Student: A lone histidine on a target strand stands out in this site, among leucines, a few acidic residues and two neighbouring stretches of helix. The target is the plasmid stabilization system protein ParE from Myxococcia, and the binder is a nanobody.

Target sequence: MIHLELHPGAAQEVDAIIDWYEDQREGLGAEFLAQLRRDLQSITENPRTNPPWPGARTRALDVRRFIMERFPFVLPYVMREDLVVVLAIAHVRRRPGYWLERAKPPRRR

Starting nanobody: DVQLVESGGGLVQPGGSLRLSCAASGRLFGLHGMGWFRQAPGKAREFVVAIEFNDTTHDAVSLEGRFTISRDNAKNTVYLQINSLRPEDTAVYYCASSIRMTLPDEDSEDEYDYWGQGTLVTVSS

This is the structural model for those sequences.
Amino acid sequence: MIHLELHPGAAQEVDAIIDWYEDQREGLGAEFLAQLRRDLQSITENPRTNPPWPGARTRALDVRRFIMERFPFVLPYVMREDLVVVLAIAHVRRRPGYWLERAKPPRRR
Amino acid sequence: DVQLVESGGGLVQPGGSLRLSCAASGRLFGLHGMGWFRQAPGKAREFVVAIEFNDTTHDAVSLEGRFTISRDNAKNTVYLQINSLRPEDTAVYYCASSIRMTLPDEDSEDEYDYWGQGTLVTVSS
């Protein structure tokens, strides 16, 4: 019914974040990944209830945001029919909207 | 890239049970959809079961619930429990992985991006 994918940039960010947390403390990357899975499931259950990302460009693209539990990341995402595309795993201190280019339809194959 | 290695195949009596394992490389395993397929001699490879990132499962109706998929994200491993084995279950069993987290077309081989080499299960007659 509702399908989910990560933009390739978001997938790369997950891998990098896991590596960073494992360097800080063994097992912390696994904790991050477990929390990310729970939050991604929450998005798929109610994708239209999360608030829009503020700003004219992000509202025009219908970008929504999910604030990650426990870890300092925000998940901007868009919906395309019954598909949710998560654009980034964005650290709260990173420049907002660096992922906006990802909101355009992806080149699939 | 993801590498998948199946194990646990072998010779088993009818009515028996067998548990196959599929060890996956890479830390993104817990975000991938996973599936099991099988290929009997002289037949096309066919879908058996699949599991999505959130542990939602799908199984082939024709297999009557005898096949159960599960996963252990701490070990990067997917399991296939096969119960009430029949001679027609003799096949090479393949583990497959999709970079998509959900599996909109779970029974299509095109949904899966990485494949193991397979493990042979033989059910004696």

Tutor: Every structure and binding effect here is inferred by computation, not observed. Numbering runs sequentially along each chain, with no antibody scheme. Each round makes its swaps in the incumbent, the best nanobody so far.

Student: Does L31→V, in CDR1, gain or lose affinity relative to the starting design?

Tutor: It is predicted to lose a great deal. The binder's L31 nestles against V14 and L33 on the target's helices, and with valine there is no reliable placement of the binder. Valine is still hydrophobic but shorter, so it probably cannot reach those partners.

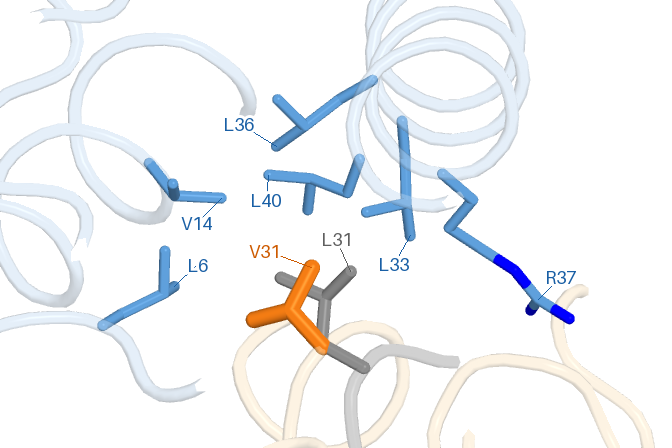
L31→V near target V14, L33 and L40, with the old side chain gray, the new one orange and target residues blue. Dashes in these pictures mark polar contacts in a single prediction; some don't hold up in repeat predictions, and the text doesn't count them.

Student: Would F53→L, in CDR2, count as affinity maturation?

Tutor: No, it erodes predicted affinity. The F53 ring lies against the target's L4, L40 and Q41, spanning strand and helix. The leucine variant's position is uncertain, but a smaller side chain plausibly covers that gap less well.

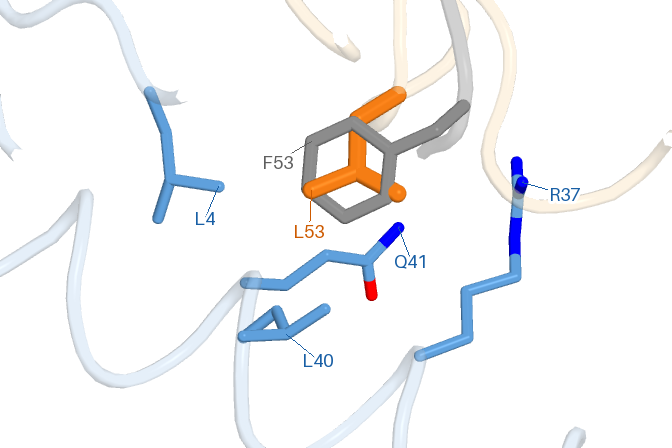
F53→L beside target L4, L40 and Q41.

Student: With P104→I in CDR3, does the binder hold on as well as before?

Tutor: Yes, about as well in the model. Isoleucine touches the target's H3 just as proline does, and the binder's F53 picks up target T44 to no clear benefit. The incumbent stays.

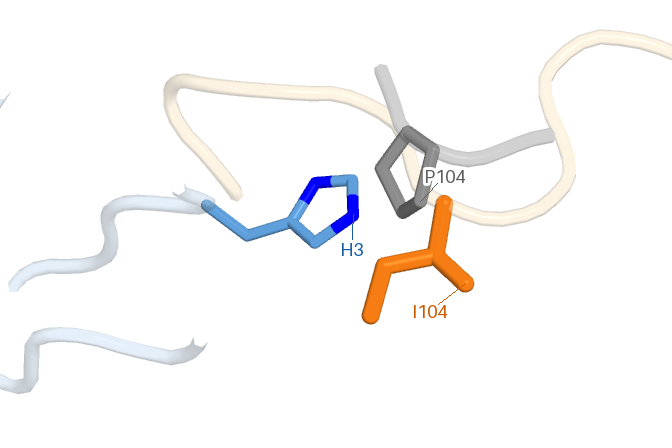
P104→I next to target H3.

Student: Can P104→V out-bind the incumbent?

Tutor: No, the prediction is roughly a tie, so proline remains. Valine also rests on target H3, which seems to accept several nonpolar neighbours equally.

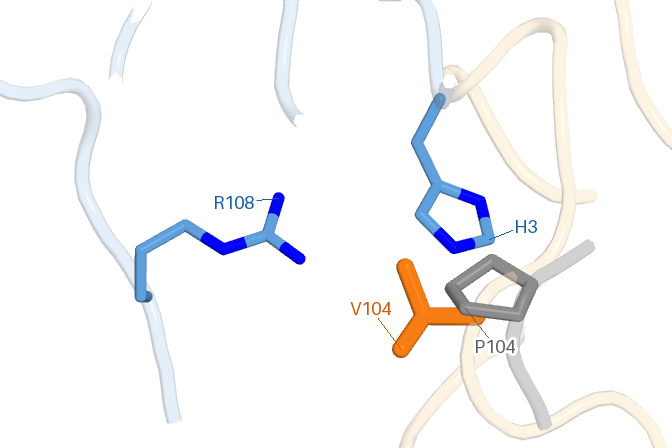
P104→V with target H3 and R108.

Student: Which way does affinity move with L31→T?

Tutor: Sharply down, by prediction, and the complex cannot be modelled with confidence. Threonine is as short as valine and adds a hydroxyl, a likely mismatch for the greasy target V14 and L33 that leucine reaches.

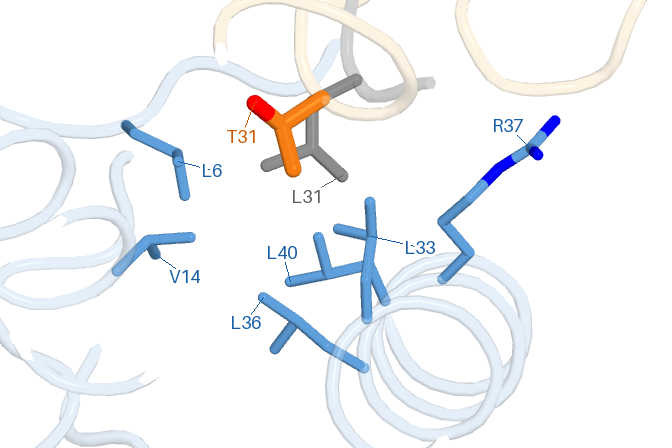
L31→T among target V14, L33, L36 and L40.

Student: Does the pair L31→W/M101→S mature affinity?

Tutor: No, computed affinity falls steeply, with no trustworthy binding position. Tryptophan may crowd leucine's spot by target V14 and L33. In CDR3, serine is small and polar where methionine meets target L4, L6 and L40. Either swap, or both, could be responsible.

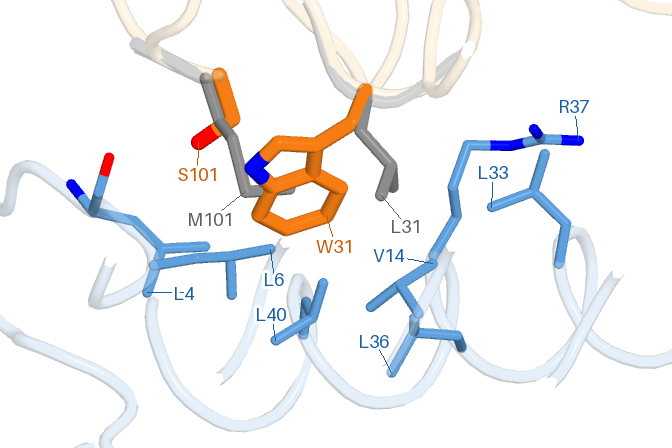
L31→W/M101→S laid onto the earlier design's pose, near target L4, L6, V14, L33 and L40.

Student: Is the grip as good after L28→D, in CDR1?

Tutor: No, it is expected to hold less well. L28 leans on the target's V14, and the aspartate variant has no dependable placement. I infer that a negative charge suits neither that hydrophobic patch nor the nearby target D15.

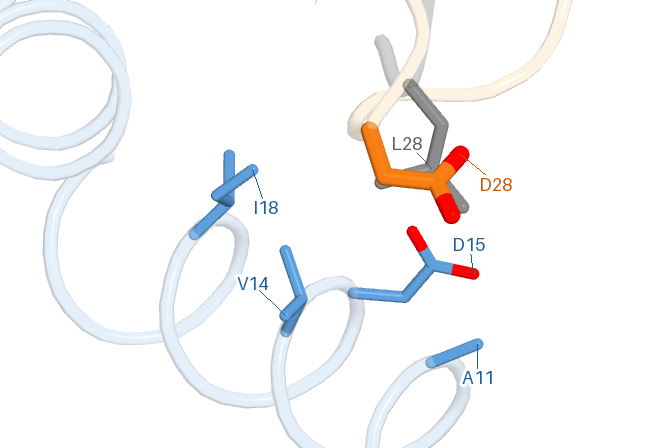
L28→D facing target A11, V14, D15 and I18.

Student: Could F53→V beat the incumbent?

Tutor: No, it falls short in the prediction, and where it sits is unclear. Like leucine, valine lacks the broad face that phenylalanine presents to target L4, L40 and Q41, so being hydrophobic is apparently not enough.

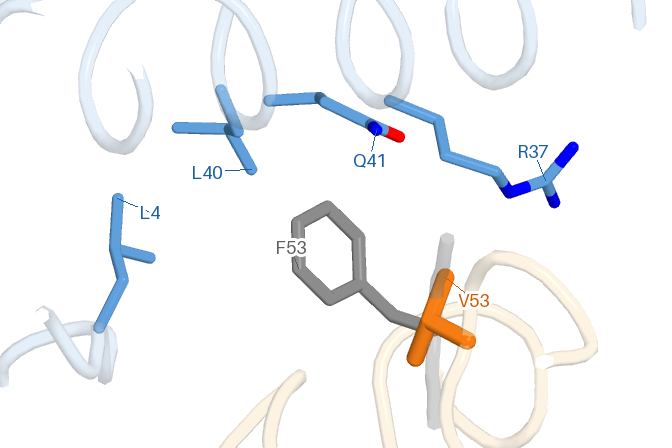
F53→V with target L4, L40 and Q41.

Student: Is T102→Q, in CDR3, a gain or a loss?

Tutor: A large predicted loss. T102 fits against target H3 and L4, hydrogen bonding to H3 and to the L4 backbone. Glutamine yields no convincing complex. It can hydrogen bond too, but is probably too long for such a close approach to the strand.

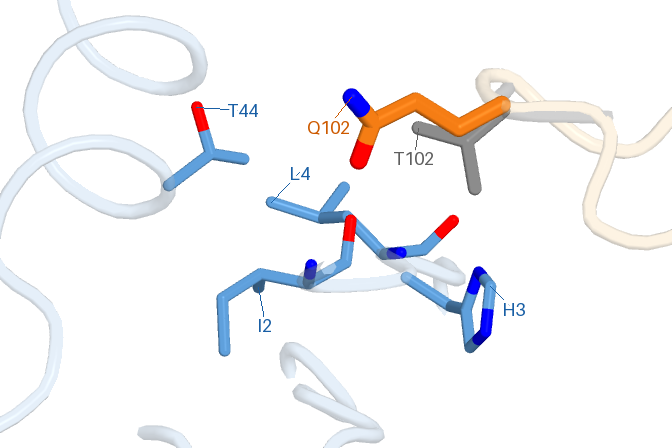
T102→Q near target I2, H3 and L4.

Student: Would R100→Y, also in CDR3, be a maturing swap?

Tutor: No, it badly erodes modelled affinity. R100 forms a salt bridge with target E5, though it also lies near the like-charged target R108. The tyrosine variant cannot be placed reliably, and losing the bridge presumably outweighs any relief from repulsion.

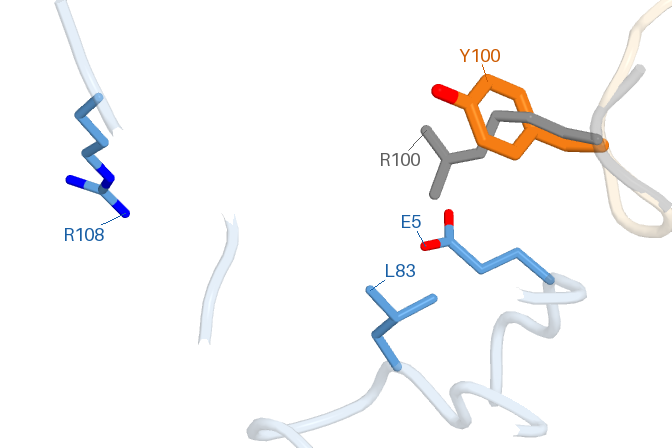
R100→Y with target E5, L83 and R108.

Student: Does the binder keep its hold with R27→S/G30→W in CDR1?

Tutor: No, its predicted hold is far weaker, and its position is uncertain. R27 lies along target I18 and pairs with D19, which serine is probably too short to do. G30 only grazes target R37, and tryptophan adds considerable bulk there. The two effects cannot be separated.

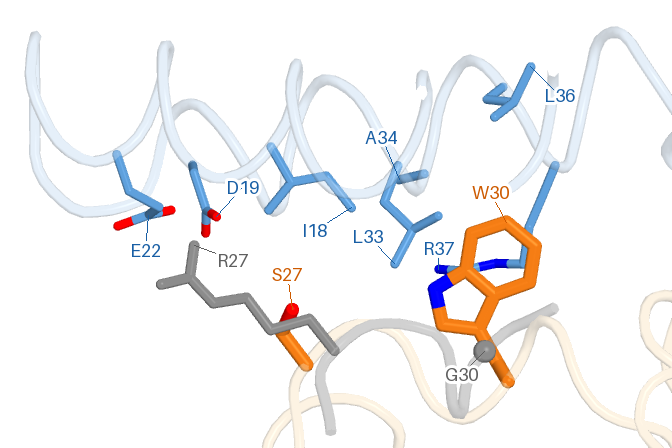
R27→S/G30→W laid onto the earlier design's pose, near target I18, D19, L33 and R37.

Student: Can M101→P out-bind the incumbent?

Tutor: Yes, by a wide predicted margin, and it becomes the incumbent. Of methionine's target partners L4, L6 and L40, proline keeps only L4. Elsewhere, binder R27 gains a salt bridge to target D15, binder F53 trades target L4 for T44, and binder T102 loses its hydrogen bond to H3. These contacts hardly explain so large a gain. Proline may instead stiffen CDR3 in a shape that fits the strand.

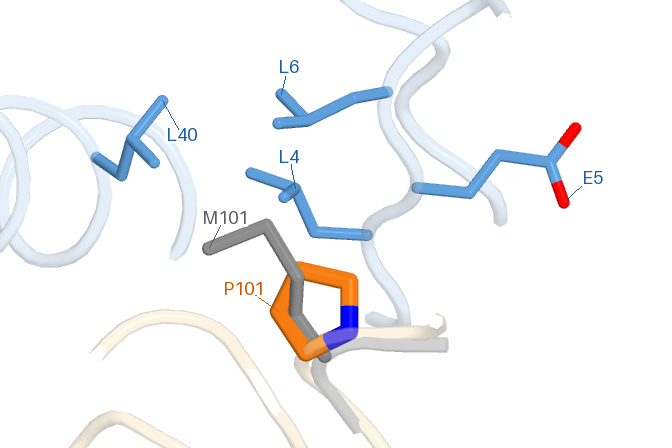
M101→P beside target L4, L6 and L40.

Student: Does P104→R/E106→Y, both in CDR3, raise or lower affinity?

Tutor: It raises predicted affinity, and both swaps carry forward. R104 keeps proline's contact with target H3 and adds a salt bridge to D82, on a target loop. Position 106 has no lasting target contact before or after. The bridge is the tempting explanation, but neither swap is tested alone.

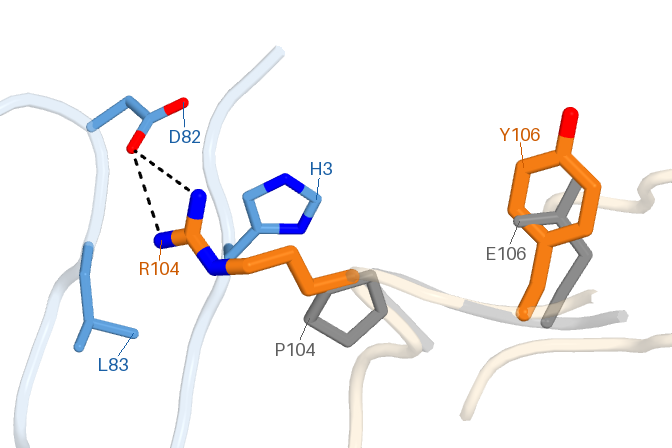
P104→R/E106→Y with target H3, D82 and L83.

Student: Would G30→Y on its own mature affinity?

Tutor: No, predicted affinity drops heavily, and glycine stays. In the incumbent, the G30 backbone hydrogen bonds to target R37. Tyrosine keeps that bond and presses against target L33 and R37. Binder R27 also gains a hydrogen bond to the target's D15 backbone, and binder D55 a salt bridge to R37. The contacts do not account for the drop; perhaps the loop needs glycine's backbone freedom.

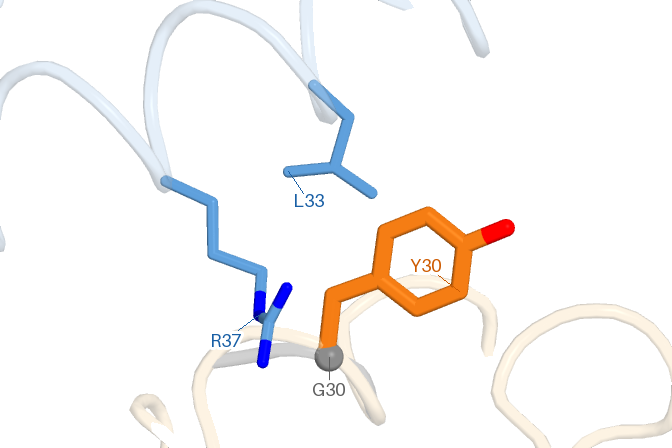
G30→Y next to target L33 and R37.

Student: Does the binder hold on as well with R27→H?

Tutor: Yes, and better still in the model, making this the new incumbent. Arginine forms salt bridges with target D15 and D19 and touches I18. Histidine gives up the bridges, lies against D15 and I18, and hydrogen bonds to D19. Meanwhile binder L31, R100 and P101 pick up target V14, E5 and L6 respectively. The compact ring may let the whole binder seat more snugly.

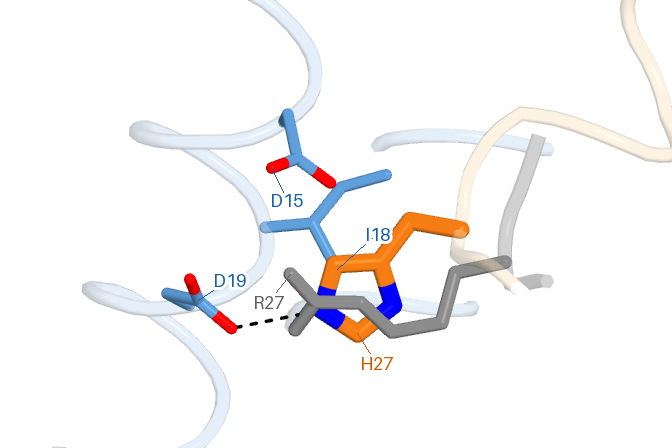
R27→H alongside target D15, I18 and D19.

Student: Can P101→G outdo the incumbent?

Tutor: No, it is predicted to fall far short. Proline's ring touches target L4 and L6, whereas glycine offers only a backbone-to-backbone hydrogen bond with L4. Binder F53 also loses its contact with target L4, and binder N54 no longer rests against Q41. This fits the idea that proline supplies both rigidity and a little nonpolar surface.

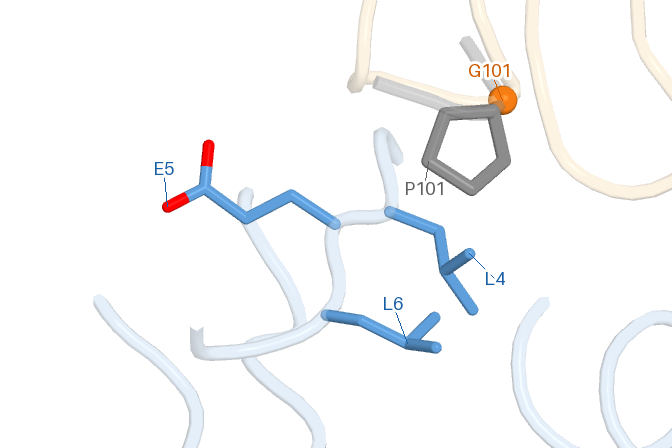
P101→G near target L4, E5 and L6.

Student: Does L28→Y gain or lose affinity?

Tutor: It loses predicted affinity, so leucine stays. In the incumbent, L28 sits on target A11 and V14. Tyrosine instead reaches target I18 and hydrogen bonds to D19, and binder H27 loses those very contacts. Binder L31 gains target L36 and L40, apparently without making up the difference. Tyrosine seems to abandon its own patch and displace its neighbour.

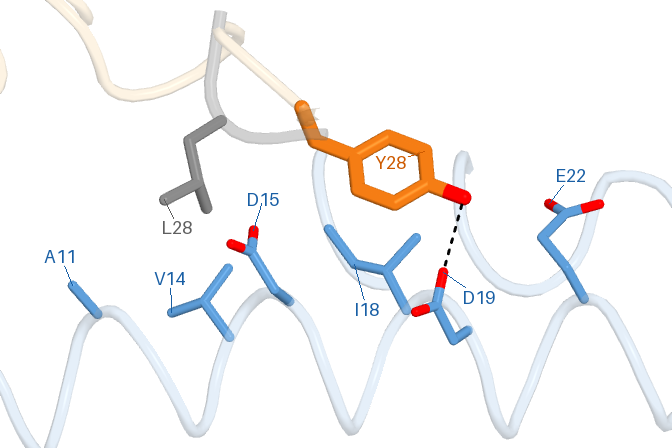
L28→Y among target A11, V14, I18 and D19.

Student: Which design is best overall?

Tutor: The one carrying R27→H/M101→P/P104→R/E106→Y. It is predicted to bind far better than the starting nanobody, and its interface is modelled with confidence.

Final nanobody: DVQLVESGGGLVQPGGSLRLSCAASGHLFGLHGMGWFRQAPGKAREFVVAIEFNDTTHDAVSLEGRFTISRDNAKNTVYLQINSLRPEDTAVYYCASSIRPTLRDYDSEDEYDYWGQGTLVTVSS

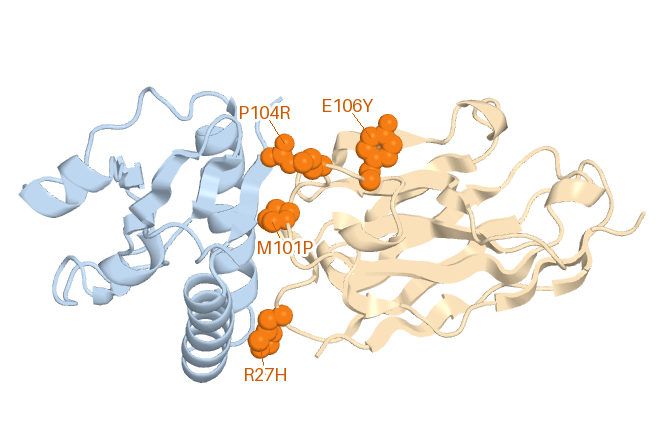
The final complex, with the target pale blue, the binder pale orange and side chains that differ from the start as orange spheres.

Student: So what does this target want from a binder?

Tutor: On the target's helices, the predictions favor leucines at binder positions 28 and 31, covering A11, V14 and L33. At 27 they prefer histidine to arginine for the surface formed by target D15, I18 and D19. Glycine at 30 offers its backbone to target R37. Between helix and strand, they favor the aromatic F53 over target L4, L40 and Q41, with binder N54 hydrogen bonding to Q41, although 54 is never varied.

Along the strand, they favor arginine at 100 for target E5, proline at 101 against L4 and L6, and the compact, hydroxyl-bearing T102 beside H3 and the L4 backbone. Position 104 is more tolerant, and arginine there reaches target D82, though its predicted benefit comes paired with Y106.

They argue against shorter side chains at 31 and 53, aspartate or tyrosine at 28, a large ring at 30, tyrosine at 100, glycine at 101 and glutamine at 102. Across this site, a close fit and a suitable loop shape appear to matter more to predicted binding than simply adding contacts.